# Shaping a minibinder against a bacterial tRNA-specific adenosine deaminase

Target sequence: MDKIFFMNEAINEAKKAYDKGETPIGAVIVKDSEIIGRGHNLTETLRDGTAHAEMLAIKDASETLGGWRLTDCDLYVTMEPCIMCSGAIVNSRIKNIIIGTKHIKNANIEKQHTFKMEYFKDSRVNVEFGIMEDECSIILQRFFKDLRKK

Starting binder, 93 residues: DKKLAKTVIEILKFAIKIVKKYGGGDPKKLKSLKKALKSGDPKKFLSAAKYLISEAKKLKNNNKKLSKRRRENMSSLINYINTAVKLAKKLMQ

This is the structural model for those sequences.
Amino acid sequence: MDKIFFMNEAINEAKKAYDKGETPIGAVIVKDSEIIGRGHNLTETLRDGTAHAEMLAIKDASETLGGWRLTDCDLYVTMEPCIMCSGAIVNSRIKNIIIGTKHIKNANIEKQHTFKMEYFKDSRVNVEFGIMEDECSIILQRFFKDLRKK
Amino acid sequence: DKKLAKTVIEILKFAIKIVKKYGGGDPKKLKSLKKALKSGDPKKFLSAAKYLISEAKKLKNNNKKLSKRRRENMSSLINYINTAVKLAKKLMQ
Repeated sequence: MDKIFFMNEAINEAKKAYDKGETPIGAVIVKDSEIIGRGHNLTETLRDGTAHAEMLAIKDASETLGGWRLTDCDLYVTMEPCIMCSGAIVNSRIKNIIIGTKHIKNANIEKQHTFKMEYFKDSRVNVEFGIMEDECSIILQRFFKDLRKK
Repeated sequence: DKKLAKTVIEILKFAIKIVKKYGGGDPKKLKSLKKALKSGDPKKFLSAAKYLISEAKKLKNNNKKLSKRRRENMSSLINYINTAVKLAKKLMQ
């Protein structure tokens, strides 16, 4: 149940991105059952290709703790992190990643997924998928459907 | 059904944990509420939710020591408890 609460808060961040015309991806970072960092996609808003939900949540949590080591922290994110964010997660010492939904599959995406899962395993980062998966997927599907209408 | 009641119990147990973490609520009352949830009685769920919402609002509005982030987290908790209220009312129908 703690996971449902925290993933729902990541979804609320994704909705903020949606309302700004951004890809609706959201993240929260949790330590000791407290949200200490929040982020949502702002790549268009900030004109910054690295302004992903995970990157902004990591920055926010680091400011909250007064340091870059996010030891014993859990990251909740609505969509599987990209390779860039996967590196940031490992470098930040995050212990667990809880993911809502995966990327749409093709051969290139499958290779990247395999690489990231091995990278997390080798880095002793625990990964869990499927928490509120349908809710995380629906907001993305809705966003891309709405873009096609414009 | 039993799955719906279990969901409500888990939400309210989480809310008790968080209210206690921030120094809210009376310790005896929180312990009594946790025991009462085991009954599975929807009326006890609603009573517990009402108390926990009130205590979370006190923490949010009256505690000047809480950061902006912690006040935002209290708002999130209140919304989560309101989900439990909706589910408990369904159990009574």

The site on the deaminase combines helical residues (Ile4, Phe5, Phe6, Glu9, Glu13, Lys16, Thr64), strand residues (Glu34, Ile35, Ile36, Arg38) and loop residues (Asp2, Asp32, Ser33). The binder meets it with its first and fourth helices.

All structures and binding effects here are computed, not measured. Each candidate edits the template, the best binder so far, and is compared with it.

## The fourth helix and its neighbors

Problem: How would binding shift if the binder took on Arg69Thr, Asn73Asp and Leu77Ile?

Solution: It would probably weaken greatly. The model cannot place this candidate reliably. In the template, Arg69 reaches the target's Ile36, Asp60 and Thr64, Asn73 hydrogen-bonds to its Arg38 and Ile35 backbone, and Leu77 grazes its Phe5. Threonine lacks arginine's reach and charge, and aspartate lacks asparagine's hydrogen-bond donor, but the edits cannot be judged separately.

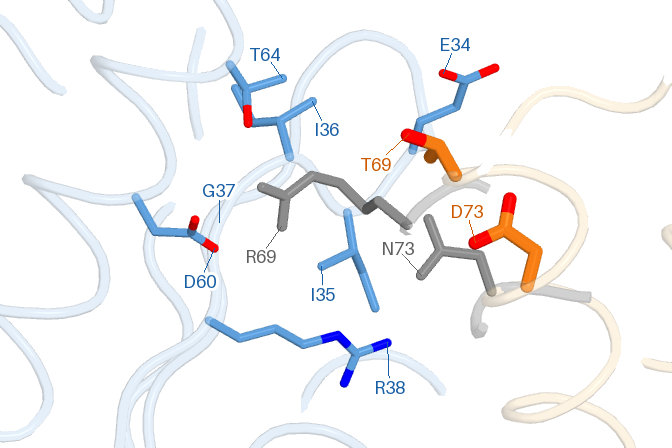
Binder edits Arg69Thr and Asn73Asp, with old side chains gray, new ones orange, and target residues including Ile35, Ile36, Arg38 and Asp60 blue. Dashes in these pictures mark polar contacts in a single prediction; the description keeps to bonds found in a majority of the models.

Problem: Is the Ala5Val and Ser76Ala candidate an upgrade or a downgrade?

Solution: A predicted upgrade, and it becomes the template. Ala76 gives up serine's hydrogen bond to the target's Glu9 but still rests against Glu9 and Phe5. Alanine favors helices and may suit this partly nonpolar spot. Binder position 5 makes no lasting target contact either way, though valine could help indirectly.

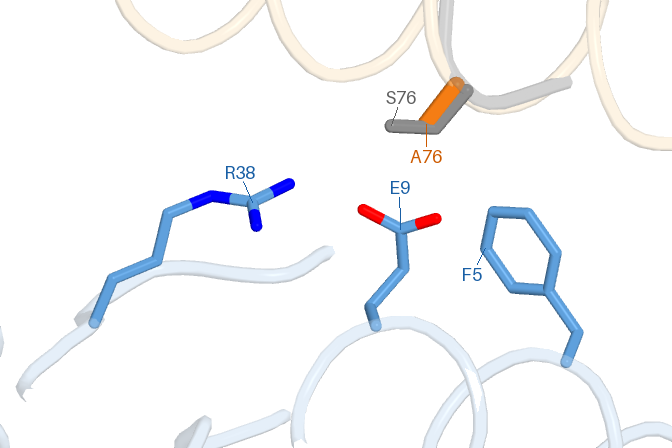
Binder edit Ser76Ala beside target Phe5, Glu9 and Arg38.

Problem: Were the binder to carry Tyr80Leu, how would it fare?

Solution: Likely far worse than the template. Leucine still meets the target's Phe5, but the binder's Phe14 loses touch with target Phe6, and new contacts with target Met1 and Ile35 do not compensate. A broad aromatic ring may seat this hydrophobic patch better than a branched chain.

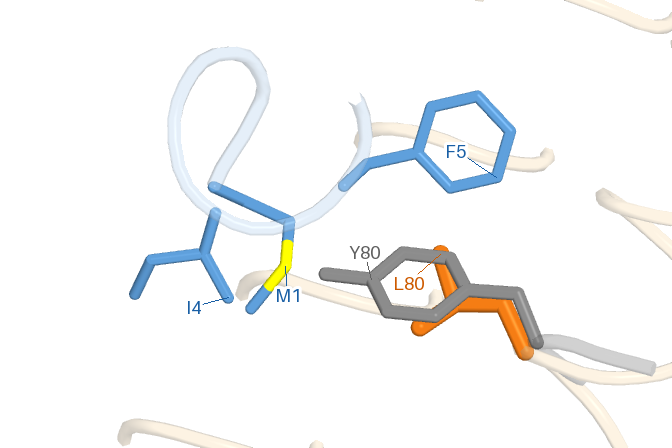
Binder edit Tyr80Leu near target Met1, Ile4 and Phe5.

Problem: What would Arg70Ile do to binding?

Solution: It would likely weaken it. Arg70 lies against the target's Glu34 and forms a salt bridge with it, whereas isoleucine holds no contact. The binder's Arg69 turns to Glu34, abandoning its bonds to target Ile36, Asp60 and Thr64. This acidic spot seems to favor a long, positive partner at 70.

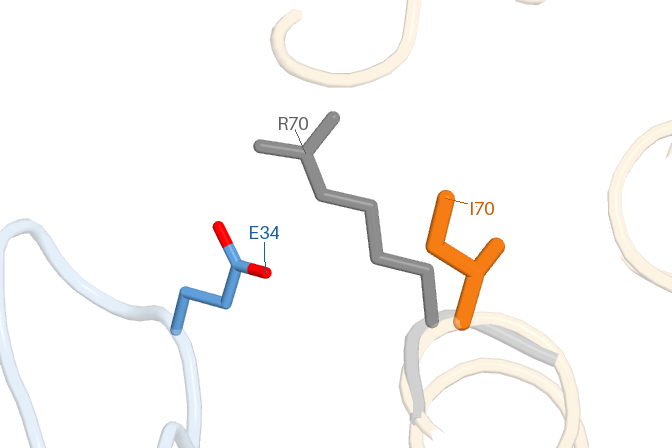
Binder edit Arg70Ile opposite target Glu34.

Problem: Do Ile18Thr, Lys21Tyr and Arg69Ser together make an upgrade or a downgrade?

Solution: A predicted downgrade. Thr18 loses a faint contact with the target's Ser33, and Tyr21 trades a hydrogen bond to the target's Asp32 backbone for one to Glu34. Ser69 only brushes target Ile35 and Ile36, giving up arginine's salt bridge and hydrogen bonds. That loss is a plausible cause, but it is not isolated.

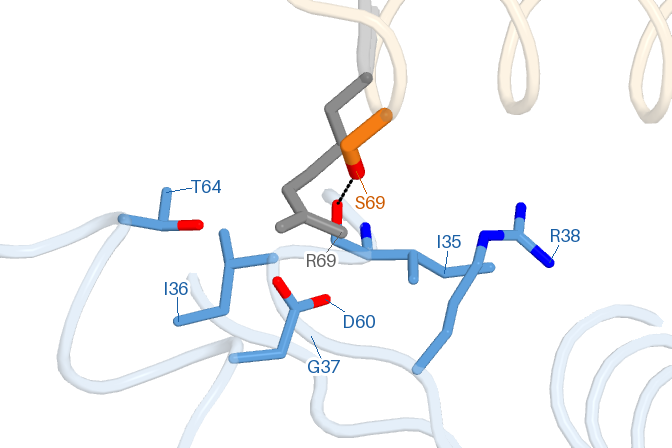
Binder edit Arg69Ser with target Ile35, Ile36, Asp60 and Thr64.

## The first helix and the target's loops

Problem: How would a binder with Lys21His and Tyr22Pro fare against the template?

Solution: Likely worse. His21 barely reaches the target's Asp32, whose backbone lysine hydrogen-bonds to, and Pro22 drops tyrosine's hydrogen bond to target Glu34. Proline also lacks a backbone NH and may distort the helix.

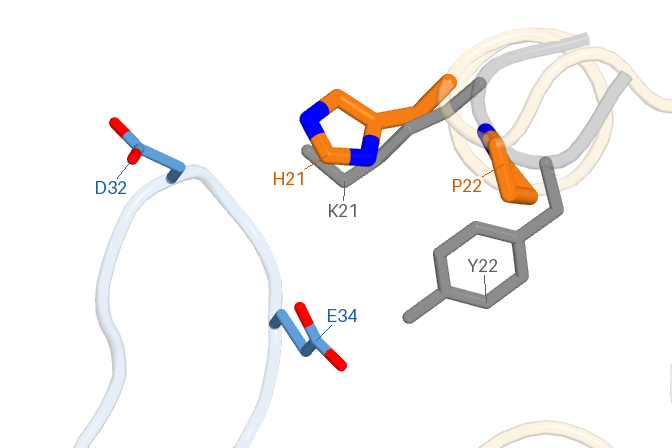
Binder edits Lys21His and Tyr22Pro near target Asp32 and Glu34.

Problem: How would binding respond to Phe14Met, Arg69Glu and Arg70Lys?

Solution: It would probably weaken sharply. No dependable complex emerges. The edits remove a ring that sits on the target's Asp2, Phe5 and Phe6, reverse the charge facing its Asp60, and shorten the partner of its Glu34. Any of these could contribute.

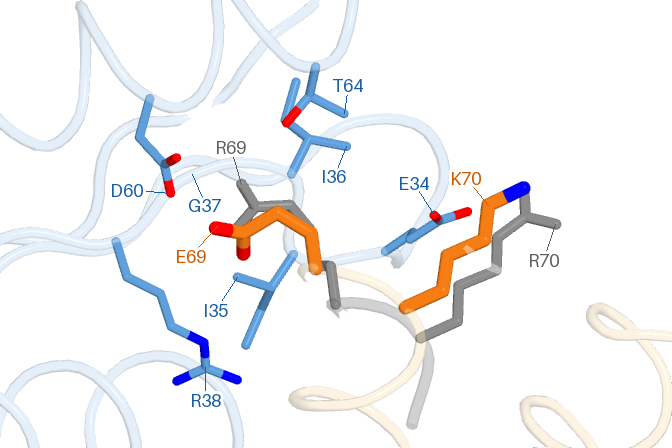
Binder edits Arg69Glu and Arg70Lys with target Glu34, Ile36, Asp60 and Thr64.

Problem: Is Lys21Arg an upgrade or a downgrade?

Solution: A predicted downgrade. Arginine keeps the hydrogen bond to the target's Asp32 backbone and adds packing on that residue, while the binder's Tyr22 settles against target Glu34. These contacts do not explain the loss.

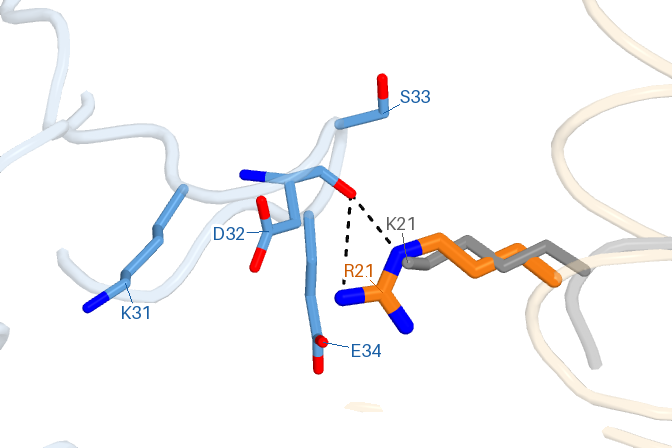
Binder edit Lys21Arg beside target Lys31, Asp32, Ser33 and Glu34.

Problem: How would the binder fare with Glu10Arg?

Solution: Likely better than the template, which it replaces. Glutamate lies against the target's Met1, while arginine lies along its Asp2 and Ile4 and forms a salt bridge with Asp2, taking that role from the binder's Lys17. The binder's Tyr80 also gains packing and a hydrogen bond with Asp2. Putting a positive charge near this aspartate, in place of a negative one, plausibly explains the gain.

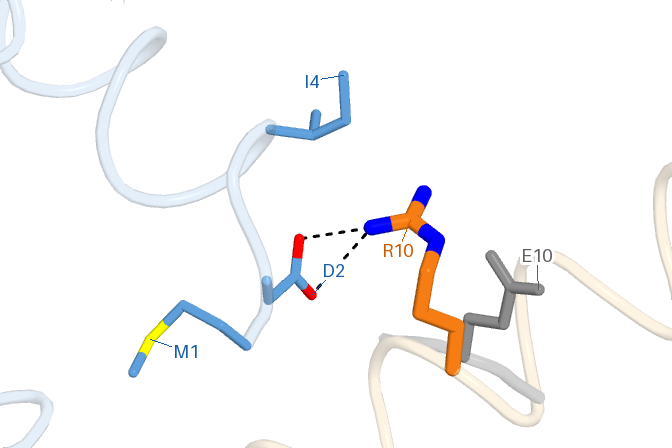
Binder edit Glu10Arg with target Met1, Asp2 and Ile4.

## The third helix and the two contact helices

Problem: How would binding shift with Asn61Asp?

Solution: It would probably stay about the same, so the template stands. Neither side chain at this third-helix position engages the target, which may be why the added charge matters little.

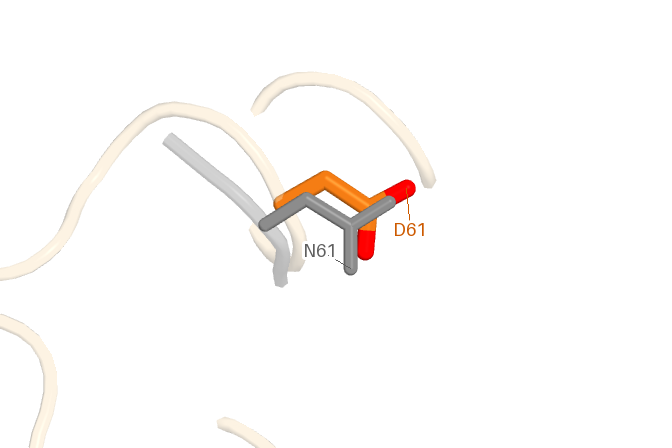
Binder edit Asn61Asp, with no target residue close enough to show.

Problem: Is the Lys17Pro, Arg69His and Tyr80Lys candidate an upgrade or a downgrade?

Solution: A large predicted downgrade. Its position on the target is uncertain. Proline interrupts the first helix where Lys17 hydrogen-bonds to target Ser33, histidine lacks Arg69's reach toward target Asp60, and lysine removes the ring on target Asp2 and Phe5. Their shares of the loss are unknown.

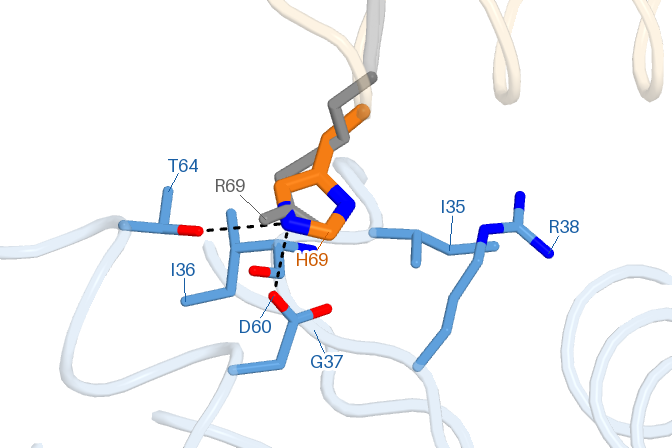
Binder edit Arg69His with target Ile36, Arg38, Asp60 and Thr64.

Problem: Were the binder to carry Glu72Arg, how would it compare?

Solution: Likely on par with the template, which stays. Glutamate pairs with the target's Arg38. Arginine pairs with its Glu13 instead and lies against Arg38, close to the positive charges of both Arg38 and Lys16. The binder's Arg69 also switches its salt bridge from target Asp60 to Glu34. On this mixed-charge surface, the gains and costs may cancel.

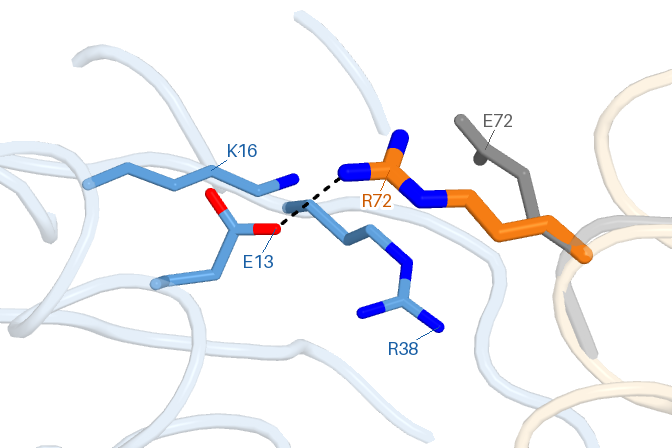
Binder edit Glu72Arg among target Glu13, Lys16 and Arg38.

Problem: What would Lys17His, Tyr22Met and Glu72Arg together do to binding?

Solution: It would probably strengthen, and all three edits enter the template. His17 keeps the hydrogen bond to the target's Ser33, Met22 drops a marginal contact with its Glu34, and the binder's Lys21 now rests on target Asp32. Arg72 and Arg69 rearrange as before. Since Glu72Arg alone changes little, the gain presumably needs one or both of the other edits, though the contacts give no clear reason.

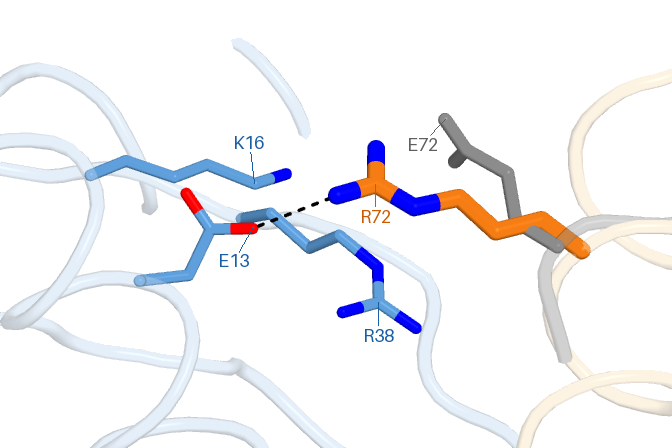
Binder edit Glu72Arg, one of this candidate's three, with target Glu13, Lys16 and Arg38.

## The first helix and the surrounding scaffold

Problem: Is Phe14Tyr an upgrade or a downgrade?

Solution: A steep predicted downgrade. Tyrosine still covers the target's Asp2 and Phe5 but loses Phe6. Farther along the binder helix, His17 lets go of target Ser33 and Lys21 of Asp32. The added hydroxyl may fit poorly in this hydrophobic patch and nudge the helix away.

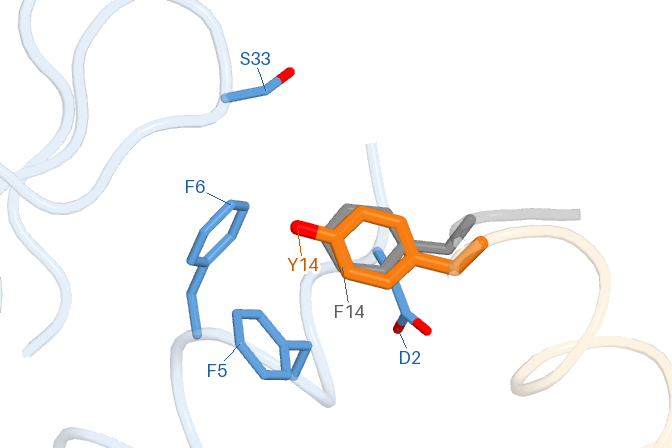
Binder edit Phe14Tyr with target Asp2, Phe5, Phe6 and Ser33.

Problem: How would the binder fare with Lys2Pro and Ser75Ala?

Solution: Likely level with the template, which is kept. Neither binder position holds a target contact before or after, and proline is often tolerated at the very start of a helix.

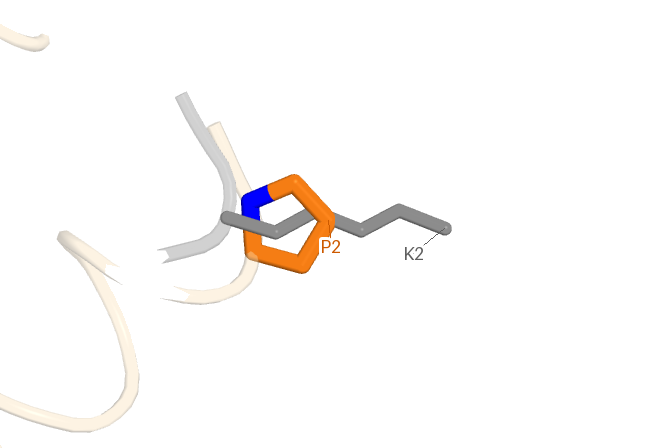
Binder edit Lys2Pro, with no target residue near enough to draw.

Problem: How would binding shift with Ala15Gly, Leu33Phe and Asn62Asp?

Solution: It would probably change little, and the edits are not retained. These binder positions, in the first helix, second helix and a loop, make no persistent target contact in either form.

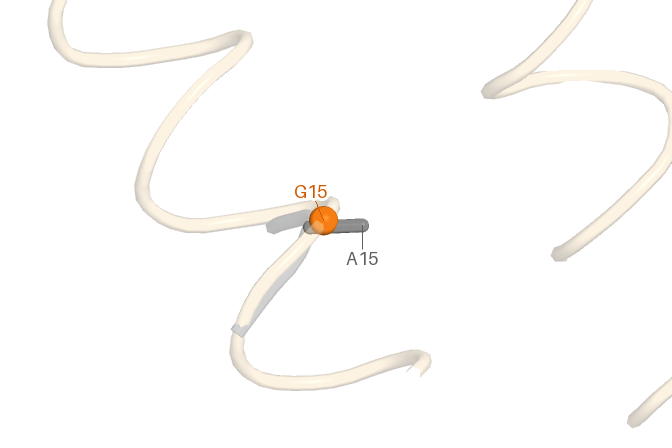
Binder edit Ala15Gly, with no target residue within drawing range.

Problem: Is Lys20His an upgrade or a downgrade?

Solution: Neither; it is a predicted sideways move, leaving the template unchanged. Although next to the binder's Lys21, position 20 does not engage the target as lysine or histidine.

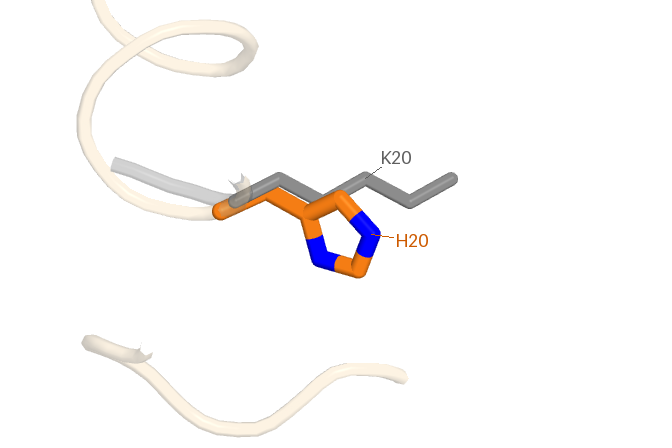
Binder edit Lys20His, with no target residue close enough to appear.

## The whole interface

The best design carries Ala5Val, Glu10Arg, Lys17His, Tyr22Met, Glu72Arg and Ser76Ala. It is predicted to bind far better than the starting binder, with a confidently modelled interface.

Final sequence: DKKLVKTVIRILKFAIHIVKKMGGGDPKKLKSLKKALKSGDPKKFLSAAKYLISEAKKLKNNNKKLSKRRRRNMSALINYINTAVKLAKKLMQ

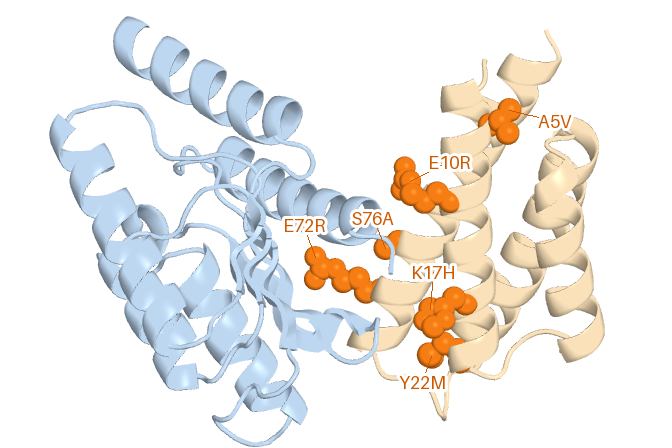
The final complex, with the target pale blue, the binder pale orange, and side chains that differ from the start as orange spheres.

The predictions favor aromatic cover for the target's Phe5 and Phe6: phenylalanine at binder position 14 and tyrosine at 80, with a small Ala76 nearby, though that edit is never tested alone. They also favor arginine at binder positions 10 and 70, opposite the target's Asp2 and Glu34.

Along the target's strand, the favored design keeps Arg69 against Glu34 and Ile36, and Asn73 bonded to Arg38 and the Ile35 backbone. Every candidate replacing either fares worse, but always with other edits present. At the target's Asp32 and Ser33, lysine is preferred at binder position 21, and histidine serves at 17. Binder position 72 accepts glutamate or arginine.

The predictions argue against Phe14Tyr, Tyr80Leu, Arg70Ile and Lys21Arg and, less directly, against proline at binder positions 17 and 22. Candidates that edit only positions without target contacts offer little predicted gain.